The target was a PqqD family protein with the sequence: MNLEKIPQSKTLNWQVKGGYVLINALSGKLMMNETSSLIWRKIDGSLSIQEIIEEIFQEYKKDNTIKYIEEIVCEAIQDFIDKGLLILKEEDDLDGWLQYE

The starting minibinder had the sequence: QLKRRPVMLEFDDAIEFIKANNLLAILTGKDDEEEVHSGGSDFELFNQKVPITEEEAKSLIKKMKKVLQ

All structures were computed, and every effect on binding is a prediction drawn from them rather than a measurement.

The first variant carried Q69N at the binder's C-terminus. The starting design, the initial incumbent, could not be placed reliably on the target, so the contacts of Q69 were unknown. Swapping in Q69N was predicted to leave an equally good binder, and the change was not kept. N69 made no lasting contact with the target.

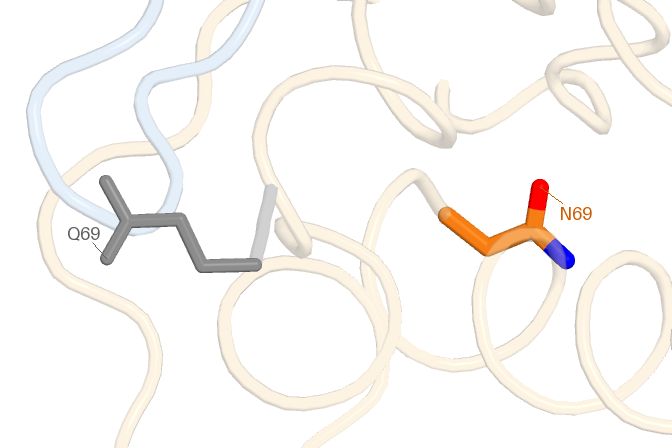
Q69N is shown with no target residue in range; close-ups have the old side chain in gray, the new one in orange and any target residues in blue. Dashes in these pictures mark polar contacts in a single prediction; the discussion ignores those that don't recur across predictions.

E33A, in a binder loop, was paired with L45I in helix 2, neither site having known contacts. With both changes, the modelled binder gripped the target about the same, and the incumbent stayed. Binder A33 lay against target K17 and binder I45 against target K29, to no evident advantage.

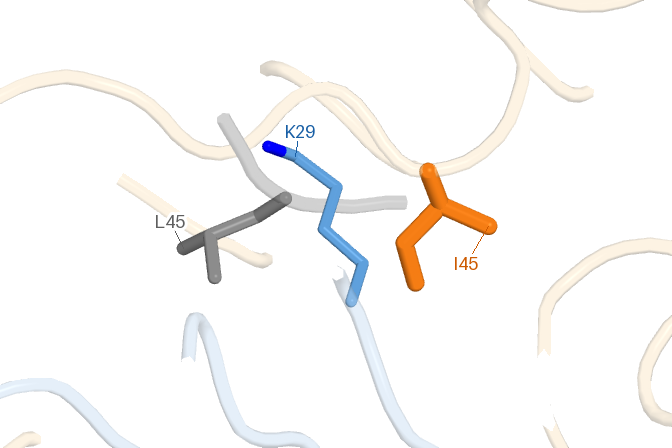
Binder change L45I is shown with target K29.

Q1S shortened the binder's N-terminal residue, whose partners were likewise undefined. It appeared to have no effect on predicted binding and was set aside. S1 found no steady partner on the target.

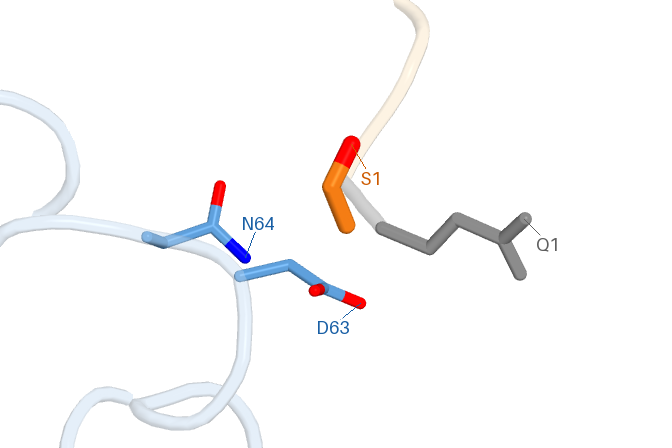
Q1S is shown with target D63 and N64.

L23P replaced a leucine of unknown contacts in binder helix 1. With proline engineered in, the target was predicted to find the binder a looser partner, and the change was dropped. There was still no reliable pose, but proline, lacking a backbone NH, may have disturbed the helix.

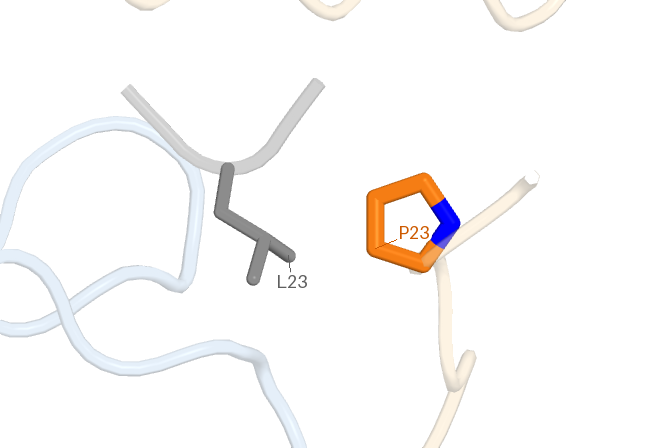
L23P is shown with no target residue near enough to draw.

M8S in binder strand 1 and F43V in helix 2 shrank two hydrophobic residues whose contacts were undefined. Binding was expected to be weaker than the incumbent's, and neither was kept. The complex remained uncertain, and the loss could not be assigned to either change.

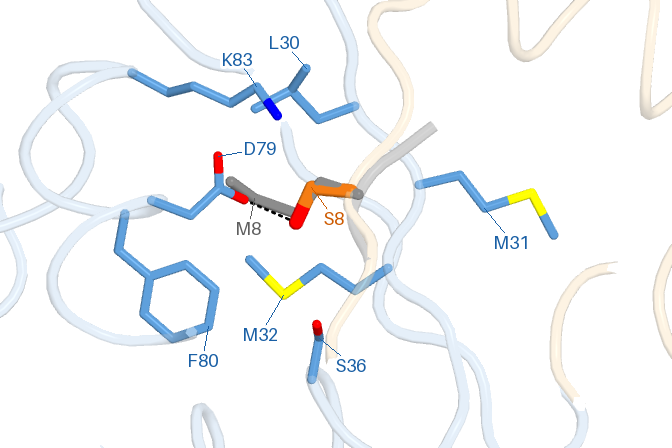
M8S is shown with target L30, M31, M32, S36, D79, F80 and K83.

F43A alone removed the same helix 2 ring. In the modelled complex, this variant bound about as favorably as the incumbent, which stayed. Neither design had a dependable pose, so the comparison said little about the ring's role at an interface.

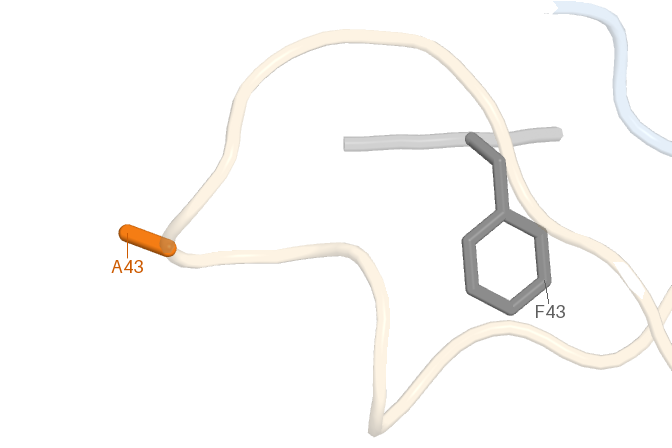
F43A is shown with no target residue in range.

L2F, in the binder's N-terminal loop, came with L9K in strand 1; neither leucine had assignable contacts. Swapping in the pair gave a far stronger predicted binder, which became the incumbent. Binder F2 nestled among target T35, L38, I56, Y60, I69 and I72, and its backbone hydrogen-bonded to target Y68. Binder K9 formed a main-chain hydrogen bond with target M31. An aromatic ring filling this largely hydrophobic pocket between helices plausibly anchored the binder, although neither change was tested alone.

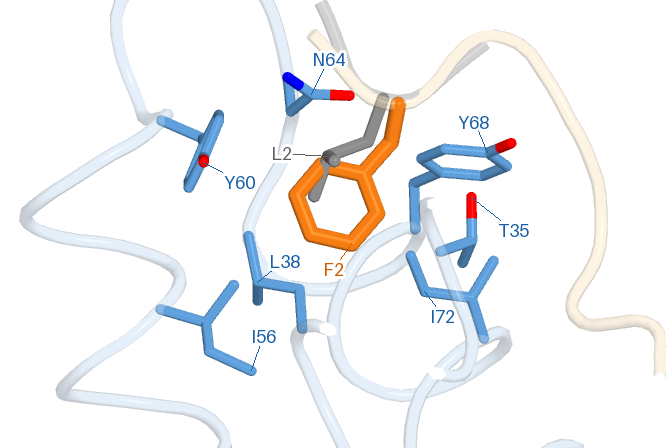
L2F is shown with target T35, L38, I56, Y60, N64, Y68 and I72.

K9V replaced the new lysine, whose only contact was its backbone bond to target M31. With valine, the binder was predicted to grip the target better, and the change was carried forward. The bond persisted. Elsewhere, binder F17 gained target I23, and binder V67 gained target M31 and M32, while binder L68 lost target M31 and N33. Valine favors β-strands and may have steadied the pairing between the two proteins.

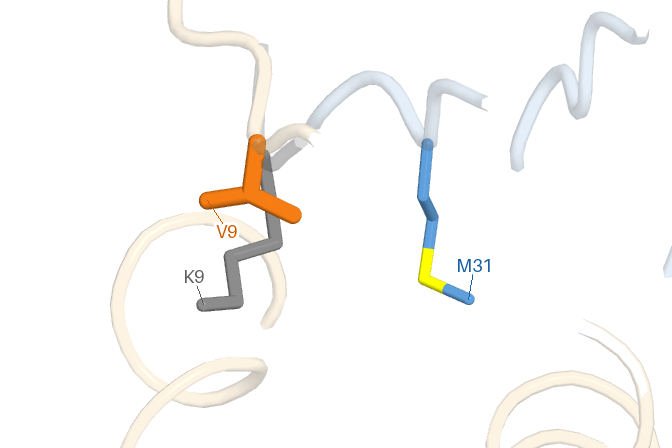
K9V is shown with target M31.

R4N altered a binder loop residue whose backbone hydrogen-bonded to target T35. The change appeared to leave computed binding unaffected and was not adopted. N4 made the same bond, suggesting that the arginine side chain contributed little.

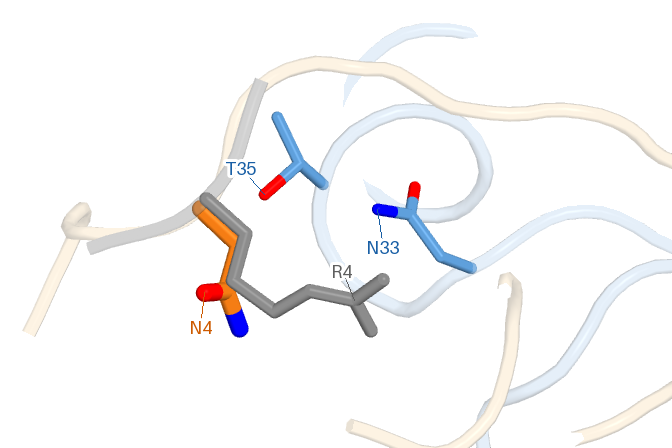
R4N is shown with target N33 and T35.

E33P replaced a binder loop glutamate that only grazed target Q15, V16 and K17. With proline built in, the target was expected to find the binder a tighter partner, and this variant became the incumbent. P33 rested on target Q15. Neighboring binder E34 gained packing against target K17 and a hydrogen bond to the backbone of target G18, while binder Q1 met target Y60. Proline probably stiffened the loop leading into strand 2 in a shape suited to the target.

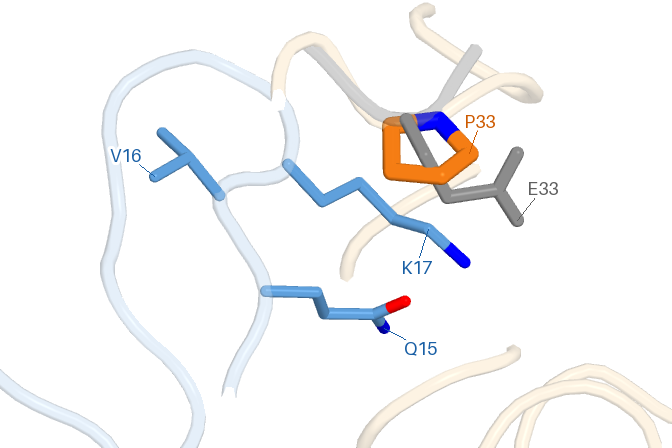
E33P is shown with target Q15, V16 and K17.

F2L restored leucine where the binder's ring touched target L38, I56, Y60, I69 and I72. Expected binding was on par with the incumbent's, and F2 was retained. L2 kept target L38, Y60 and I72 and the backbone bond to target Y68, but no longer reached the other two isoleucines. A smaller hydrophobic residue apparently sufficed here, which cautions against crediting the earlier gain to phenylalanine alone.

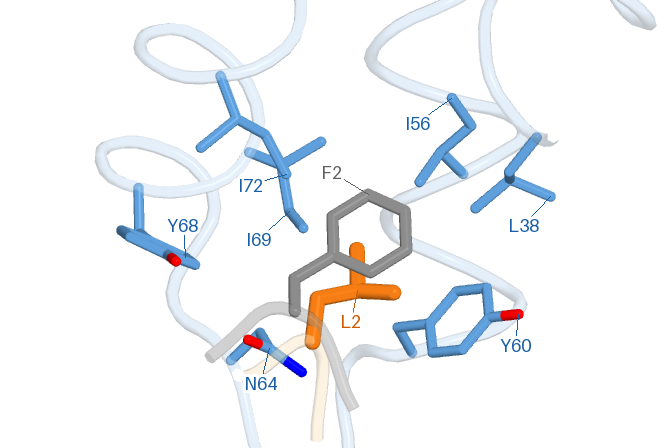
F2L is shown with target L38, I56, Y60, N64, Y68, I69 and I72.

F43A was tried again, now in a design where binder F43 lay against target Q15. In the modelled complex, the variant bound far less favorably than the incumbent and was rejected. A43 had no stable target contact. Binder F17 lost target L22, I23 and K29 and met target Y20 instead, while binder M8 gained target L30 and L85. The F43 ring may therefore both touch the target and help hold F17 in place, a role that would not have shown in the poorly docked starting design.

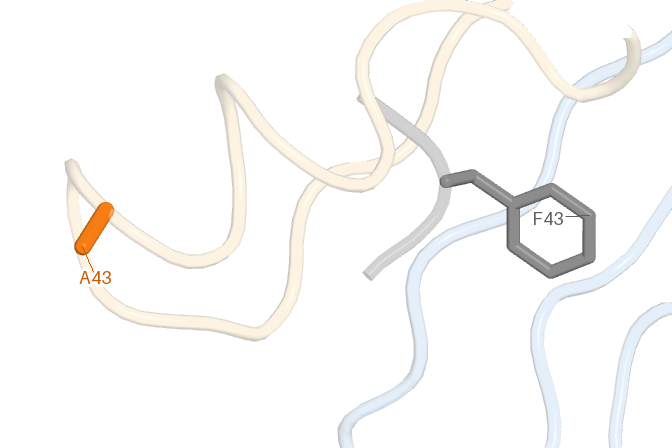
F43A is shown with the old binder overlaid on the new pose and no target residue in range.

V7T added a hydroxyl to a binder loop residue that leaned on target N33 and hydrogen-bonded through its backbone to target N33 and S36. Swapping in threonine left an equally good predicted binder, and valine stayed. These contacts all survived, with added packing of binder M8 on target L30 and binder E34 on target G18. The similar branched shape probably served a mostly backbone interaction equally well.

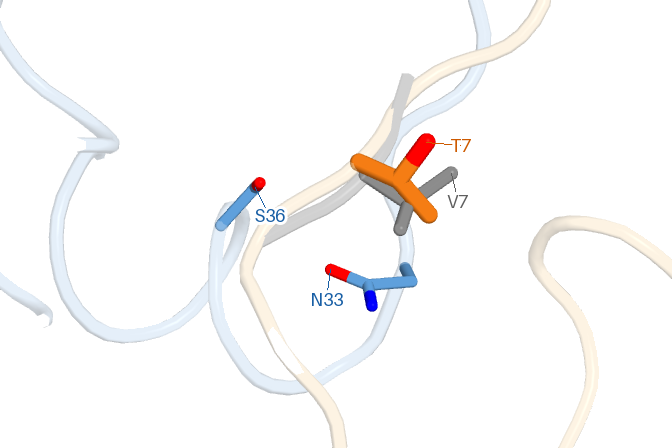
V7T is shown with target N33 and S36.

P33T exchanged the binder proline resting on target Q15. With threonine, the modelled binder gripped the target worse, so proline was kept. T33 still touched Q15, and binder N21 gained target K17, but binder Q1, T28 and E34 lost their packing on target Y60, G18 and K17, respectively. Proline's advantage over both glutamate and threonine thus seemed to lie in restraining the loop.

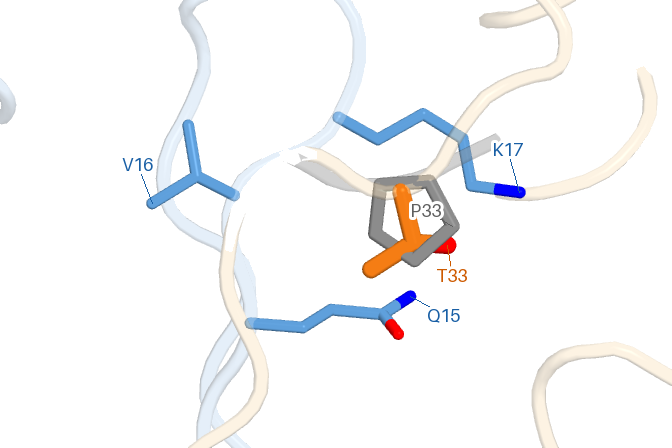
P33T is shown with target Q15, V16 and K17.

F43D put a carboxylate in place of the binder ring that contacted target Q15. It appeared to impair predicted binding severely and was discarded. D43 made no persistent target contact, and binder F17 again lost target L22, I23 and K29. New contacts of binder F17 with target M31, and of binder M8 with target L30 and L85, did not compensate. The resemblance to F43A pointed to the missing ring more than the added charge.

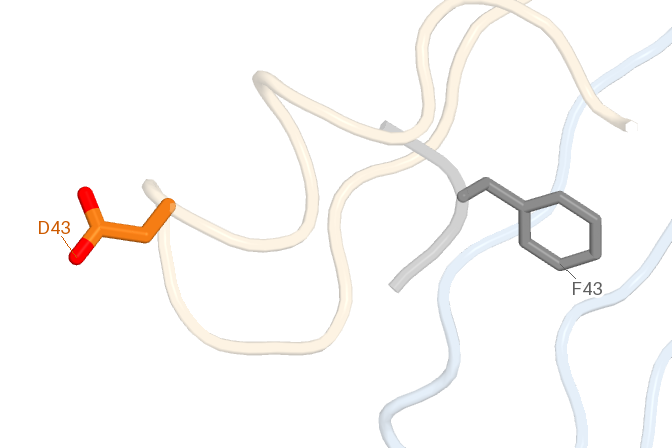
F43D is shown with no target residue close enough to draw.

F11D changed a binder strand 1 residue that packed against target M31 and paired with the backbone of target K29. With aspartate engineered in, the target was predicted to find the binder a far looser partner, and F11 stayed. D11 kept the pairing and added packing and hydrogen bonding to K29, but the binder shifted. Binder V9 took up target M31, and binder F17 lost target L22, I23 and K29. A small charged group probably could not replace the ring's nonpolar packing on methionine.

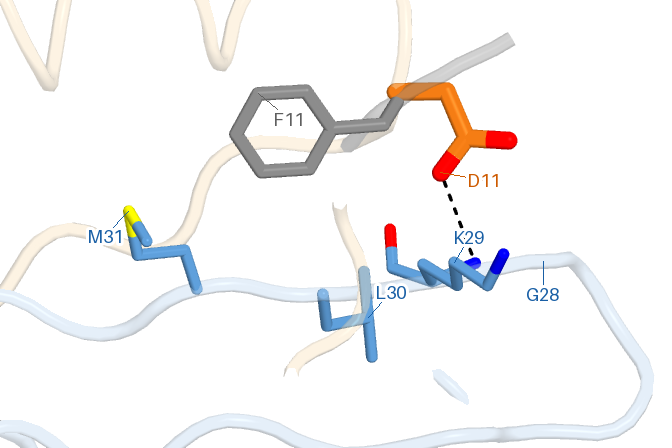
F11D is shown with target G28, K29, L30 and M31.

E10Y replaced a binder strand 1 glutamate that touched target L30 and formed a salt bridge with target K83. Binding was expected to match the incumbent's, and the change was not kept. Y10 hydrogen-bonded to target S27 and lay across target G28, L30 and K83, while binder M8 traded target D79 for target L30 and L85. The new contacts may have offset the lost salt bridge.

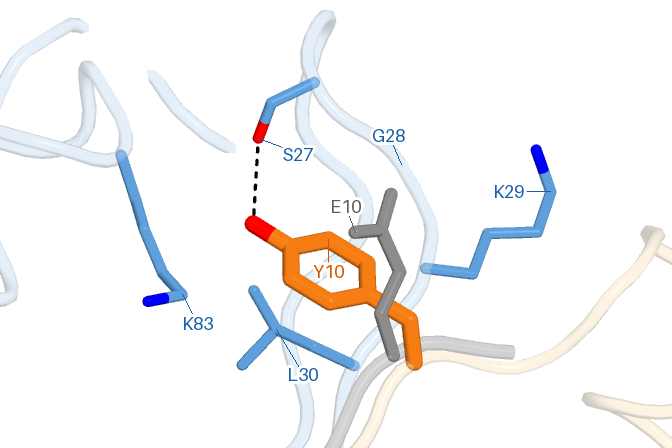
E10Y is shown with target S27, G28, K29, L30 and K83.

K65R in binder helix 3 was combined with Q69N; neither original residue steadily touched the target. In the computed complex, the variant bound as favorably as the incumbent, which stayed. R65 remained without a partner, and N69 hydrogen-bonded to target E34. A bond from a presumably mobile chain end may have been worth little.

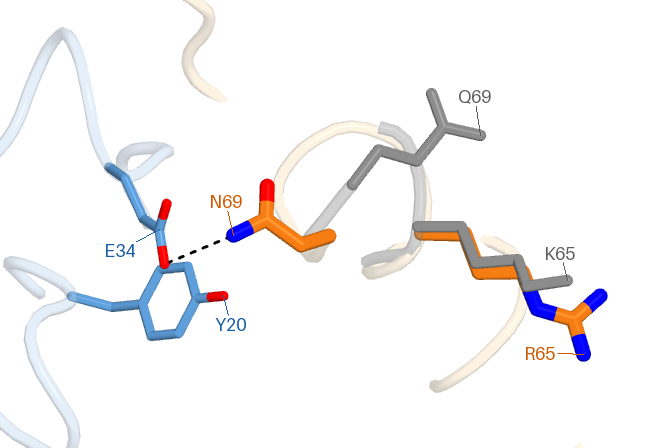
Q69N and K65R are shown with target Y20 and E34.

Q1R placed a long, positively charged side chain at the binder's N-terminus, where glutamine had rested on target Y60. Swapping in arginine left a far weaker predicted binder, and the change was rejected. The variant could no longer be placed reliably, so its contacts offered no explanation. Q1S had been neutral, but in a design with no settled pose to lose.

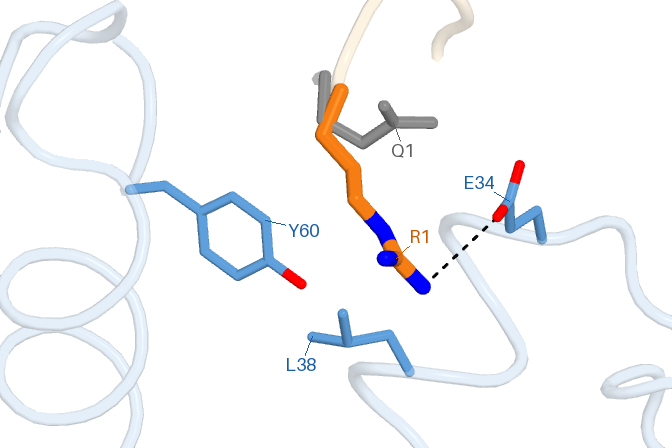
Q1R is shown with target E34, L38 and Y60.

The best design overall carried L2F, L9V (by way of lysine) and E33P. It was predicted to bind far better than the start, with a confidently modelled interface, and had the sequence: QFKRRPVMVEFDDAIEFIKANNLLAILTGKDDPEEVHSGGSDFELFNQKVPITEEEAKSLIKKMKKVLQ

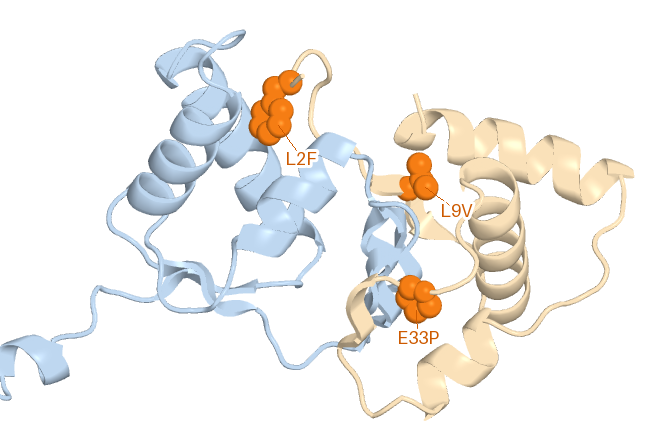
The final complex is shown with the target in pale blue, the binder in pale orange and the side chains that differ from the start as orange spheres.

The predictions favored a binder that paired with the target's backbone in two places: binder V7, V9 and F11 along target N33, M31 and K29, and binder E34, E35 and H37 along target V16 and W14. They preferred strand-forming valine to lysine at binder position 9, and rigid proline to glutamate or threonine at position 33.

They also favored hydrophobic packing around these pairings. Phenylalanine or leucine at binder position 2 suited the pocket lined by target L38, Y60 and I72. Phenylalanine was preferred at position 11, against target M31, and at position 43, against target Q15, and both rings seemed to keep binder F17 on target L22, I23 and K29. Binder P6 and M8 against the target's helices, and binder L24 against its strands, added further packing, though none was changed on its own.

Binder positions 4, 7, 10, 65 and 69 tolerated the changes tried without predicted gain. The predictions argued against aspartate at position 11, small or acidic residues at 43, arginine at 1 and, on evidence from the starting design only, proline at 23 in helix 1.